The target is a MobA/MobL protein from Alphaproteobacteria, possibly a single domain of it: MAQYRFSAQVISRRDGRSAVAAAAYRAGERLHDERLDMPFDYARRDGVEHSEILLPEGAPARFADRHIVWNAVEAVERRSDAQVAREVQLSLPHELTFEQRLELVRDFARTAFTDRGMIADIALHRPDRHGDERNFHAHILLTTRAIAGESFG

The starting design is a 63-residue minibinder: MKKSAWQKRFEEGLEKIFNGGMSAKELKEFIDKAFLEYIYEFLKKKFPEYPELIKELEKKLKQ

In silico complex, binder last:
């Protein structure tokens, strides 16, 4: 049986980090960072089973697009040390099917985060090739600011 | 309110992670137990066809 681990971290400009880069990496995608005017390309990353954005009630529908939402997040932050996102990582029971792990992650992300007004960008990953082959896990990238109409407050 | 014990513990732990208020050891134990309790309750409700997994989780929660 797999270990049930949870971890959390802050994504901060102080550490040279970008929310767009963080989202691209976890989803295994290529995204353009409008603030930095550069691409972050992780489309060749192996092991990403699924990614999607979960919106709280009343959020603009366009924020379901990973490029749009994380660039909008970056655009509202003015400070060079801004905390642009939060991330949690959680282990999933390897005994479940993919569909069952997805249902678990969706329920968790809604209960813990989107019901509280955060946007959650979820990504489900297979175990690393050279790690514990039972370590199915998810990343959840979270907005830090409350949604205010068509933007962030 | 309808918040369960795991939700209250989990919310407290997240605030401390994001605001830096707990030692790493205390935080890990606190958060890991809350997350384990969530998985246990979720599986009992949604996927009861895994009785051995559910029993293993129950034992871990008592440790």
């Amino acid at each position: 049986m797999a270990q049930y681990r949870f971890s959390a971290q802050v994504i901060s400009r102080r550490d040279g980090r970008s929310a767009v880069a963080a989202a691209a990496y976890r989803a295994g995608e290529r995204l353009h960072d409008e603030r930095l005017d550069m691409p972050f390309d992780y489309a060749r990353r192996d092991g990403v089973e699924h990614s999607e954005i979960l919106l709280p009630e009343g959020a603009p529908a366009r924020f379901a697009d990973r490029h749009i939402v994380w660039n909008a997040v970056e655009a509202v932050e003015r400070r060079s040390d801004a905390q642009v996102a939060r991330e949690v990582q959680l282990s999933l029971p390897h005994e479940l099917t993919f569909e069952q792990r997805l249902e678990l992650v969706r329920d968790f992300a809604r209960t813990a985060f989107t019901d509280r007004g955060m946007i959650a960008d979820i990504a489900l990953h297979r175990p690393d090739r050279h790690g514990d082959e039972r370590n199915f896990h998810a990343h959840i990238l979270l907005t830090t600011r409350a949604i205010a109409g068509e933007s962030f407050g | 309110m309808k918040k369960s014990a795991w939700q209250k513990r989990f919310e407290e732990g997240l605030e401390k992670i994001f605001n830096g208020g707990m030692s790493a050891k205390e935080l890990k134990e606190f958060i890991d137990k809350a997350f384990l309790e969530y998985i246990y309750e979720f599986l009992k409700k949604k996927f009861p066809e895994y009785p051995e997994l559910i029993k293993e989780l129950e034992k871990k929660l008592k440790q």

The site combines target strands carrying F6, A8 and L90 with a helix carrying L104, F108 and F113. Charged target residues such as R86, E103 and R116 border this hydrophobic surface. Binder helices 1 and 2 cover most of it, while a loop and helix 3 reach toward target E95 and M1. All structures and outcomes here are computed, and none has been checked in the laboratory.

## D32L

What does D32L do in binder helix 2? Computed binding goes up. The aspartate hydrogen-bonds to the backbone of target F6, whereas leucine lies against target Y4, R5 and F6. Nonpolar packing beside these two rings seems worth more than the hydrogen bond. This variant becomes the parent sequence, on which further changes are made.

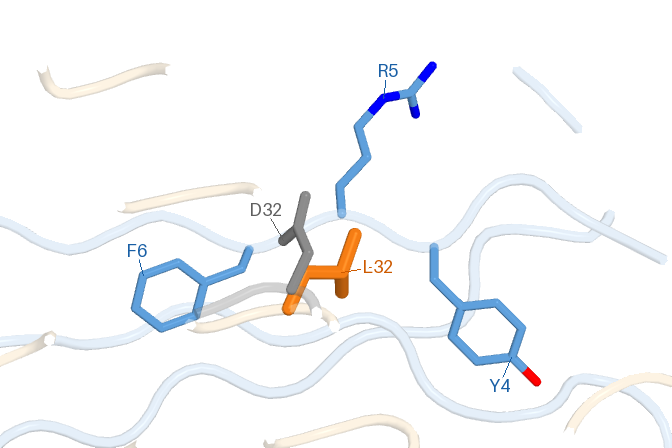
D32L beside target Y4, R5 and F6, with the old side chain gray, the new one orange and target residues blue. Here and below, any dashes link polar atoms that lie close in one sampled model; the text counts only contacts that most of the models share.

## F35G

How does F35G, one turn along helix 2, fare? It is predicted to be harmful. Phenylalanine reaches target L90 and F108, but glycine only grazes target F6. Removing the ring probably leaves a hollow between the target's strands and helix, and glycine may also loosen the binder's helix.

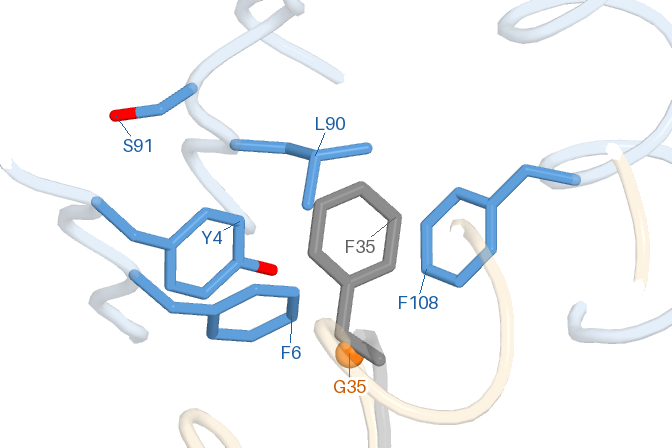
F35G with target F6, L90 and F108.

## L36A

And L36A, next door? The binder is less likely to bind, by the model. Leucine rests on target Y4, and alanine appears too short to keep any lasting contact.

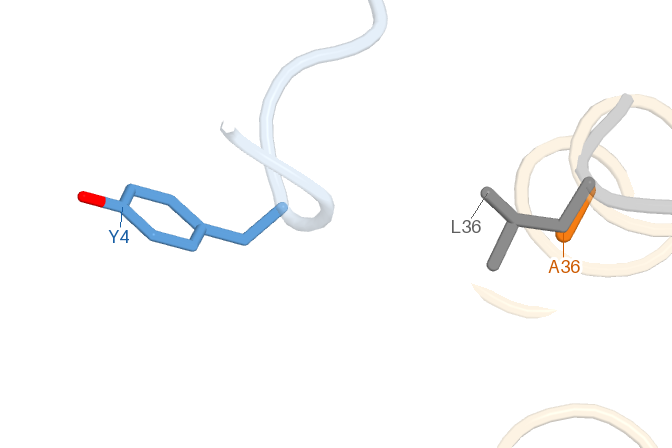
L36A with target Y4.

## Q7L+E41D

What comes of Q7L+E41D, in helices 1 and 2? The pair is expected to enhance affinity. Binder position 7 trades a hydrogen bond to the backbone of target T111 for nonpolar contact with target A112. Position 41 has no stable contact either way, so the leucine is the more visible explanation, but neither change is tried alone. Both enter the parent sequence.

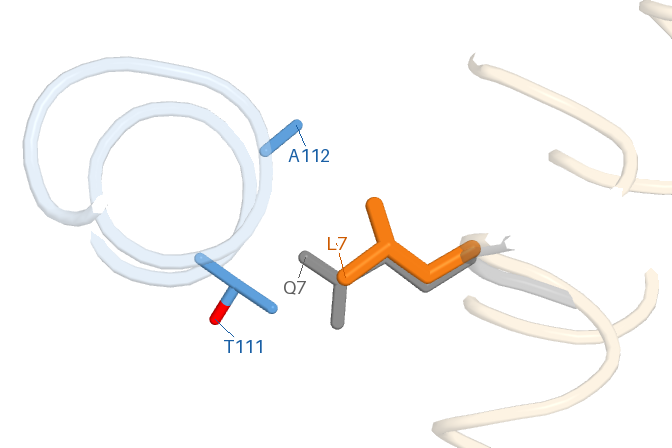
Q7L with target T111 and A112.

## F18I+F35H+E49K+L53K

What happens with F18I+F35H+E49K+L53K, spread across the binder? Computed binding goes down sharply. In helix 1, binder F18 spans target A8, Q9, V10 and R86, while isoleucine keeps only R86. Binder H35 hydrogen-bonds to the backbone of target S91 but loses F108, and K49 in the binder's loop gives up a hydrogen bond to target Q100. In helix 3, binder K53 gains a salt bridge to target E95 and a hydrogen bond to Y4. The new polar contacts apparently cannot replace the lost aromatic packing.

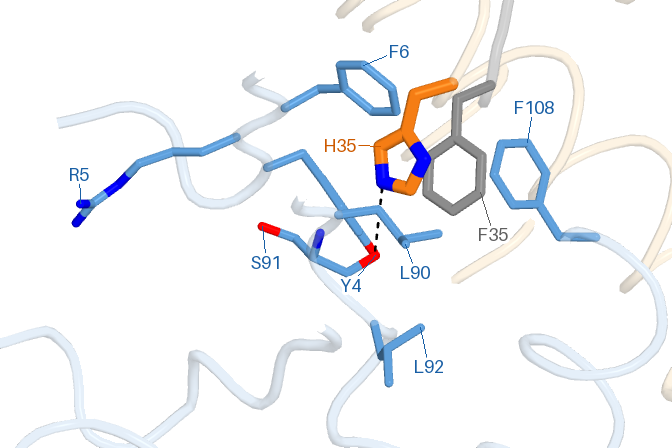
F35H with target F6, L90, S91 and F108.

## L57A

What is the effect of L57A in helix 3? It is expected to reduce affinity greatly. Leucine sits against target M1, which alanine hardly reaches, and binder I17, K28 and L32 lose touch with target F6. The local loss alone does not explain so large an effect; the leucine may also help hold the binder's helices in place.

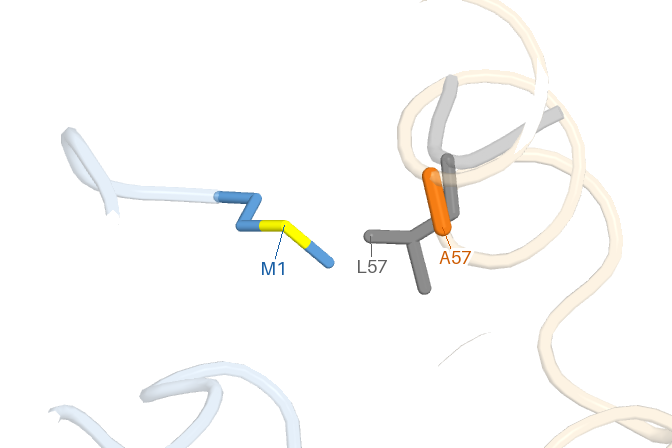
L57A with target M1.

## I31L

How does the isomer swap I31L behave in helix 2? Computed binding goes down. Both side chains contact target F6, so the direct contact offers little explanation. Binder F35 gains contact with that ring while binder I17 and K28 lose it, suggesting that side-chain shape alters the surrounding fit.

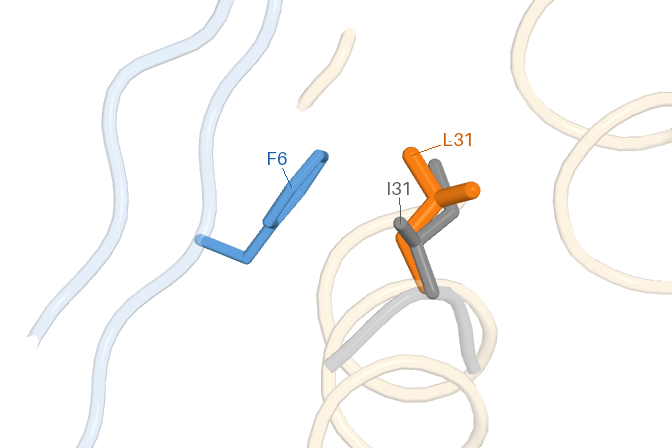
I31L with target F6.

## F18S+I31L+F35L+Y50Q

What about F18S+I31L+F35L+Y50Q? This set is predicted to be very harmful. Binder S18 lets go of the target strands, L31 stays on target F6, and L35 meets target F6 and L90 but misses F108. In the binder's loop, Q50 keeps target L96 and bonds to the E95 backbone, but loses Q100. Removing three aromatic rings plausibly strips away too much packing, though their shares cannot be separated.

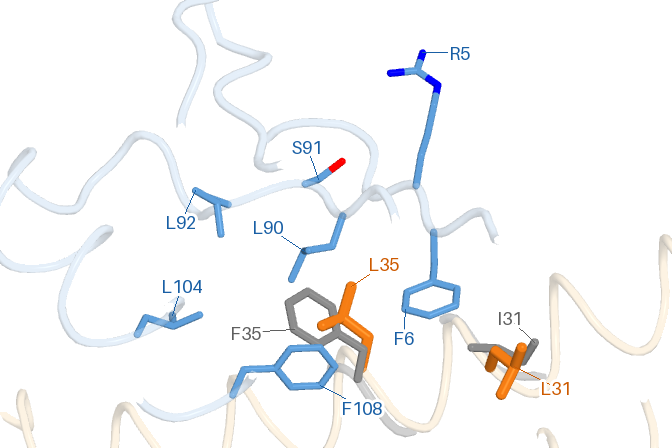
F35L and I31L with target F6, L90 and F108.

## R9K+F35G

Where does R9K+F35G lead? By the model, the variant is much less likely to bind. Binder position 9, in helix 1, has no lasting target contact with either residue. Glycine at 35 again gives up target L90 and F108, in line with its effect alone.

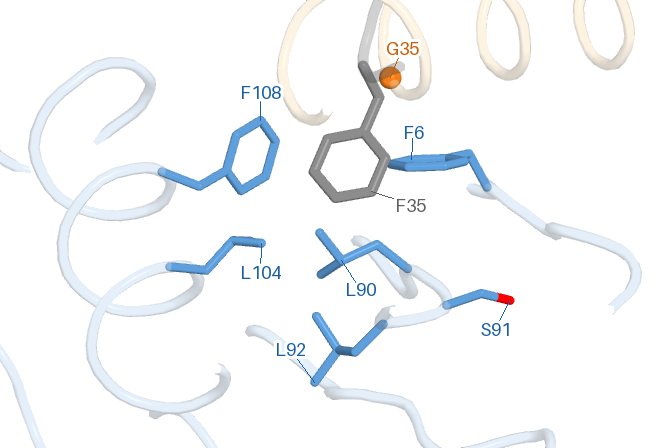
F35G with target F6, L90, L104 and F108.

## L7Y+L32I+F35Y+F47H

How does L7Y+L32I+F35Y+F47H compare with the parent sequence? It is expected to reduce affinity. Binder position 7 moves from target A112 to T111, and I32 only brushes target Y4 and F6. Binder Y35 keeps its hydrophobic partners and bonds to the backbone of target S91, while H47 in the loop swaps packing on target E103 for a hydrogen bond. Looser packing at 32 is one possible cause among the four.

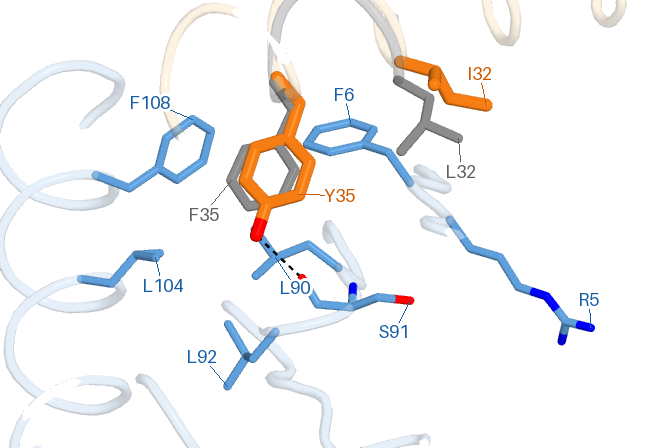
F35Y and L32I with target F6, L90, S91 and F108.

## Y38W

What does Y38W do in helix 2? The change is predicted to be harmful. Tyrosine lies against target L104 and F108, hydrogen-bonds to their backbone and also bonds to target D107. Tryptophan keeps the packing but makes none of these bonds, which suggests that the hydroxyl suits this stretch of target helix.

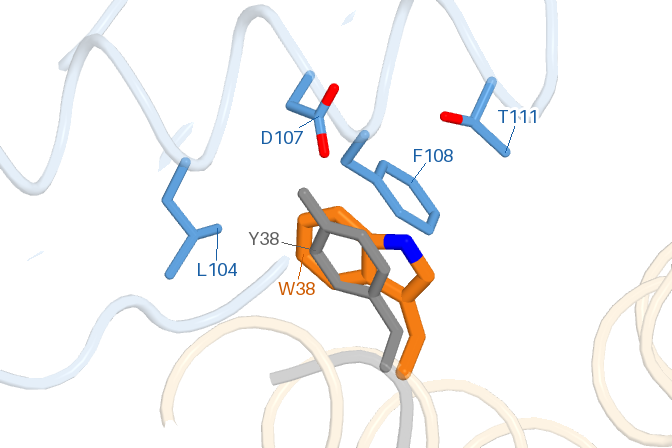
Y38W with target L104, D107 and F108.

## K8I+L27Q+I31L+E49Q

What follows from K8I+L27Q+I31L+E49Q? The binder is more likely to bind, by the model. Binder I8 makes no stable contact, Q27 just reaches target A8, L31 adds target S7 to F6, and Q49 loses the hydrogen bond to target Q100. Elsewhere, binder E15 forms a salt bridge with target R86, and binder F35 gains target F6. Since I31L alone lowers computed binding, the gain presumably depends on the other changes or on the combination. All four join the parent sequence.

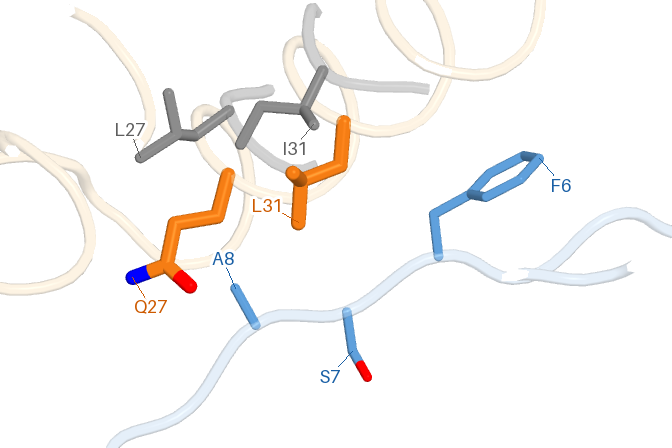
I31L and L27Q with target F6, S7 and A8.

## F10L+F35G+L36A+L53V

How does F10L+F35G+L36A+L53V fare? Computed binding goes far down. In helix 1, binder L10 keeps target F108 but loses A112 and F113. Binder G35 and A36 largely vacate the surface formed by target Y4, F6, V88, L90 and F108, while V53 retains target P93 and E95. The smaller side chains seem to leave the hydrophobic center underfilled.

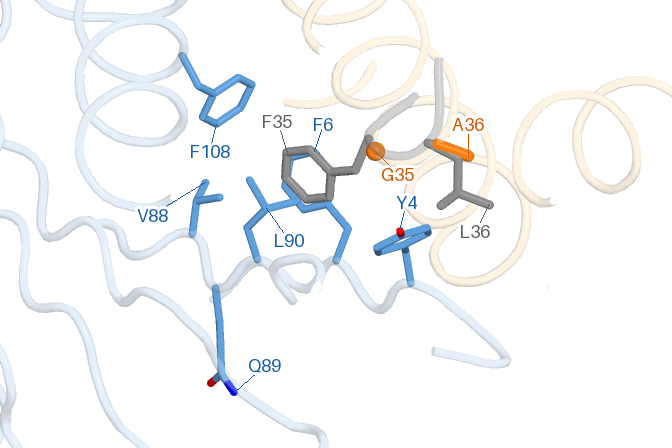
F35G and L36A with target Y4, F6, V88, L90 and F108.

## W6L+L31Q+L32W+F35W

And W6L+L31Q+L32W+F35W? A large reduction in affinity is expected. Binder position 6, in helix 1, loses target F108; Q31 adds a bond to the backbone of target F6; and W32 leaves that residue for target Q3. Binder W35 touches a broad patch, now including target Y4 and L104, yet binder F10 loses target A112 and F113. Extra bulk may disturb neighboring packing, although no single change is isolated.

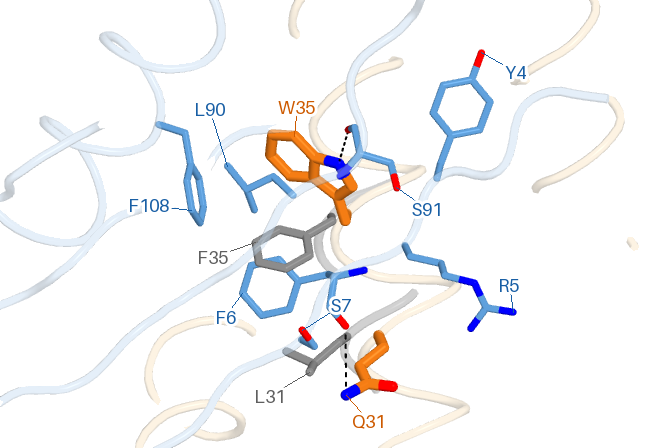
F35W and L31Q with target Y4, F6, S7, L90 and F108.

## L7H+F10Y+E11F+F18M

What happens when helix 1 carries L7H+F10Y+E11F+F18M? The model makes binding far less likely. Binder H7 meets target T111, and Y10 keeps its partners while adding target F6. However, binder F11 replaces a salt bridge to target R116 with packing, and M18 loses target A8, Q9 and V10. Binder E15 also loses its bridge to target R86, so both lost charge pairing and lost strand coverage may contribute.

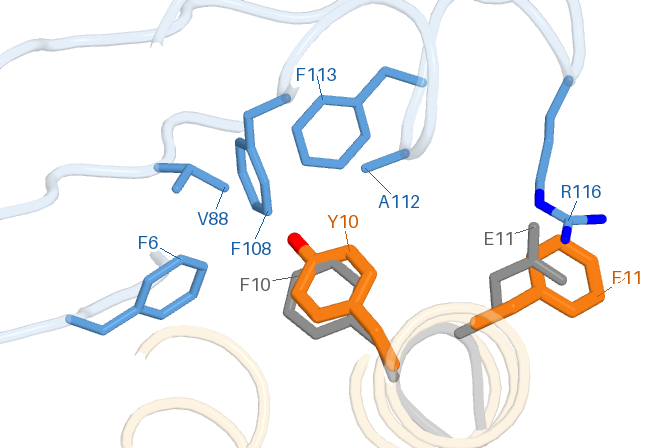
F10Y and E11F with target F6, F108, F113 and R116.

## K3Q+F18Y

What is the result of K3Q+F18Y? Computed binding falls. Near the binder's N-terminus, glutamine removes a like charge beside target R116, but also the packing against it. Binder Y18 keeps target A8, V10 and R86 but loses Q9, and the salt bridge from binder E15 disappears. The added hydroxyl may fit poorly, but either change could be responsible.

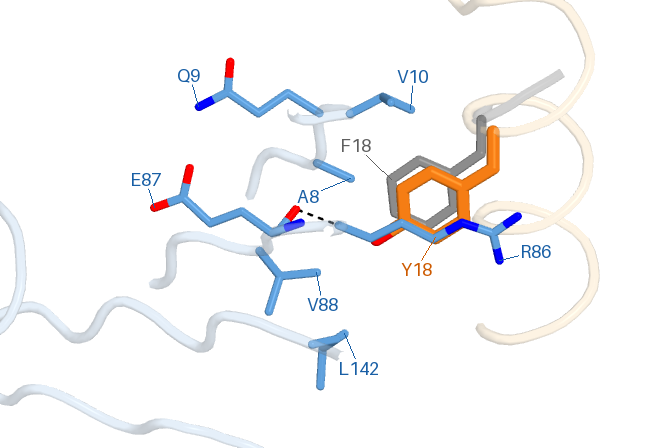
F18Y with target A8, Q9, V10 and R86.

## N19W

How does N19W in helix 1 turn out? It is predicted to be harmful. Tryptophan lies against target R86, which asparagine only skims, but binder L14 loses target V88 and binder L36 loses target F6. A gain at the rim may come at the cost of more central packing.

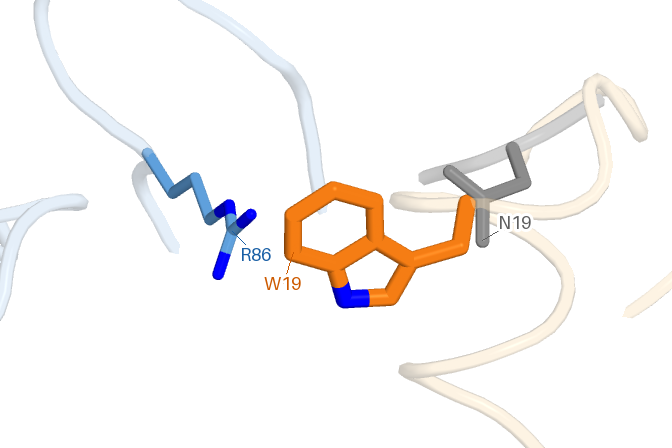
N19W with target R86.

## L32E

What does L32E do in helix 2? It is expected to reduce affinity. Glutamate still touches target F6, adds R5 and restores the backbone hydrogen bond made by the starting aspartate. Both acids trail leucine here, perhaps because partly burying a charge costs more than that bond returns.

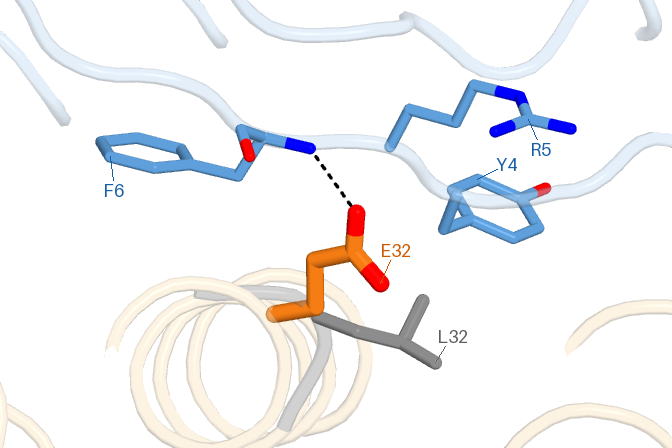
L32E with target Y4, R5 and F6.

## F10D+E15L+L31D+I39L

What comes of F10D+E15L+L31D+I39L? Computed binding goes down. Binder D10 loses target F108, A112 and F113, and D31 puts a charge against target F6. Binder L15 trades its salt bridge for packing on target R86 and M118 plus backbone hydrogen bonds, while L39 in helix 2 exchanges target F6 for Y4. Acids probably suit this hydrophobic surface poorly, but the whole binder shifts on the target, which obscures individual effects.

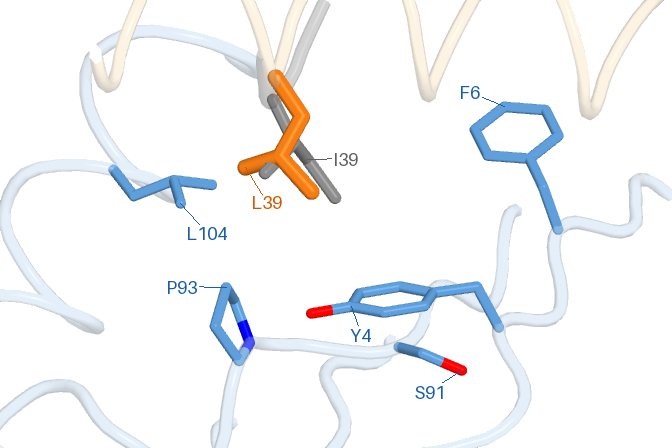
I39L with target Y4, F6, P93 and L104.

## The resulting design

Which design comes out best overall? It carries Q7L+K8I+L27Q+I31L+D32L+E41D+E49Q, and its computed binding is far above that of the start.

Its sequence is: MKKSAWLIRFEEGLEKIFNGGMSAKEQKEFLLKAFLEYIYDFLKKKFPQYPELIKELEKKLKQ

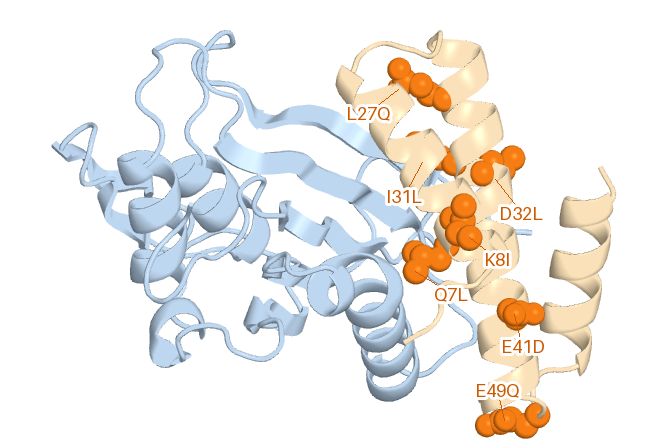
The final complex, with the target pale blue, the binder pale orange and side chains that differ from the start as orange spheres.

## What the target wants

What do the predictions favor? They favor a closely fitted hydrophobic face, with phenylalanine at binder positions 10, 18 and 35. F35 bridges the target's strands and helix, F10 covers target F108, A112 and F113, and F18 covers target A8 to V10 and R86. Leucine is favored at binder positions 32, 36 and 57, near target Y4 and F6, and tyrosine at 38 supplies both packing and hydrogen bonds. Around the edge, the best design pairs binder E11, E15 and K46 with target R116, R86 and E103, respectively, and rests binder F47 and Y50 against target Q100.

The predictions argue against shrinking binder positions 35, 36 and 57, placing an acid at 32, or putting tryptophan at 19 or 38. Variants that add polar contacts while giving up central packing tend to lower computed binding. Position 31 needs judging in context, since leucine there is predicted to be harmful alone yet belongs to the best design.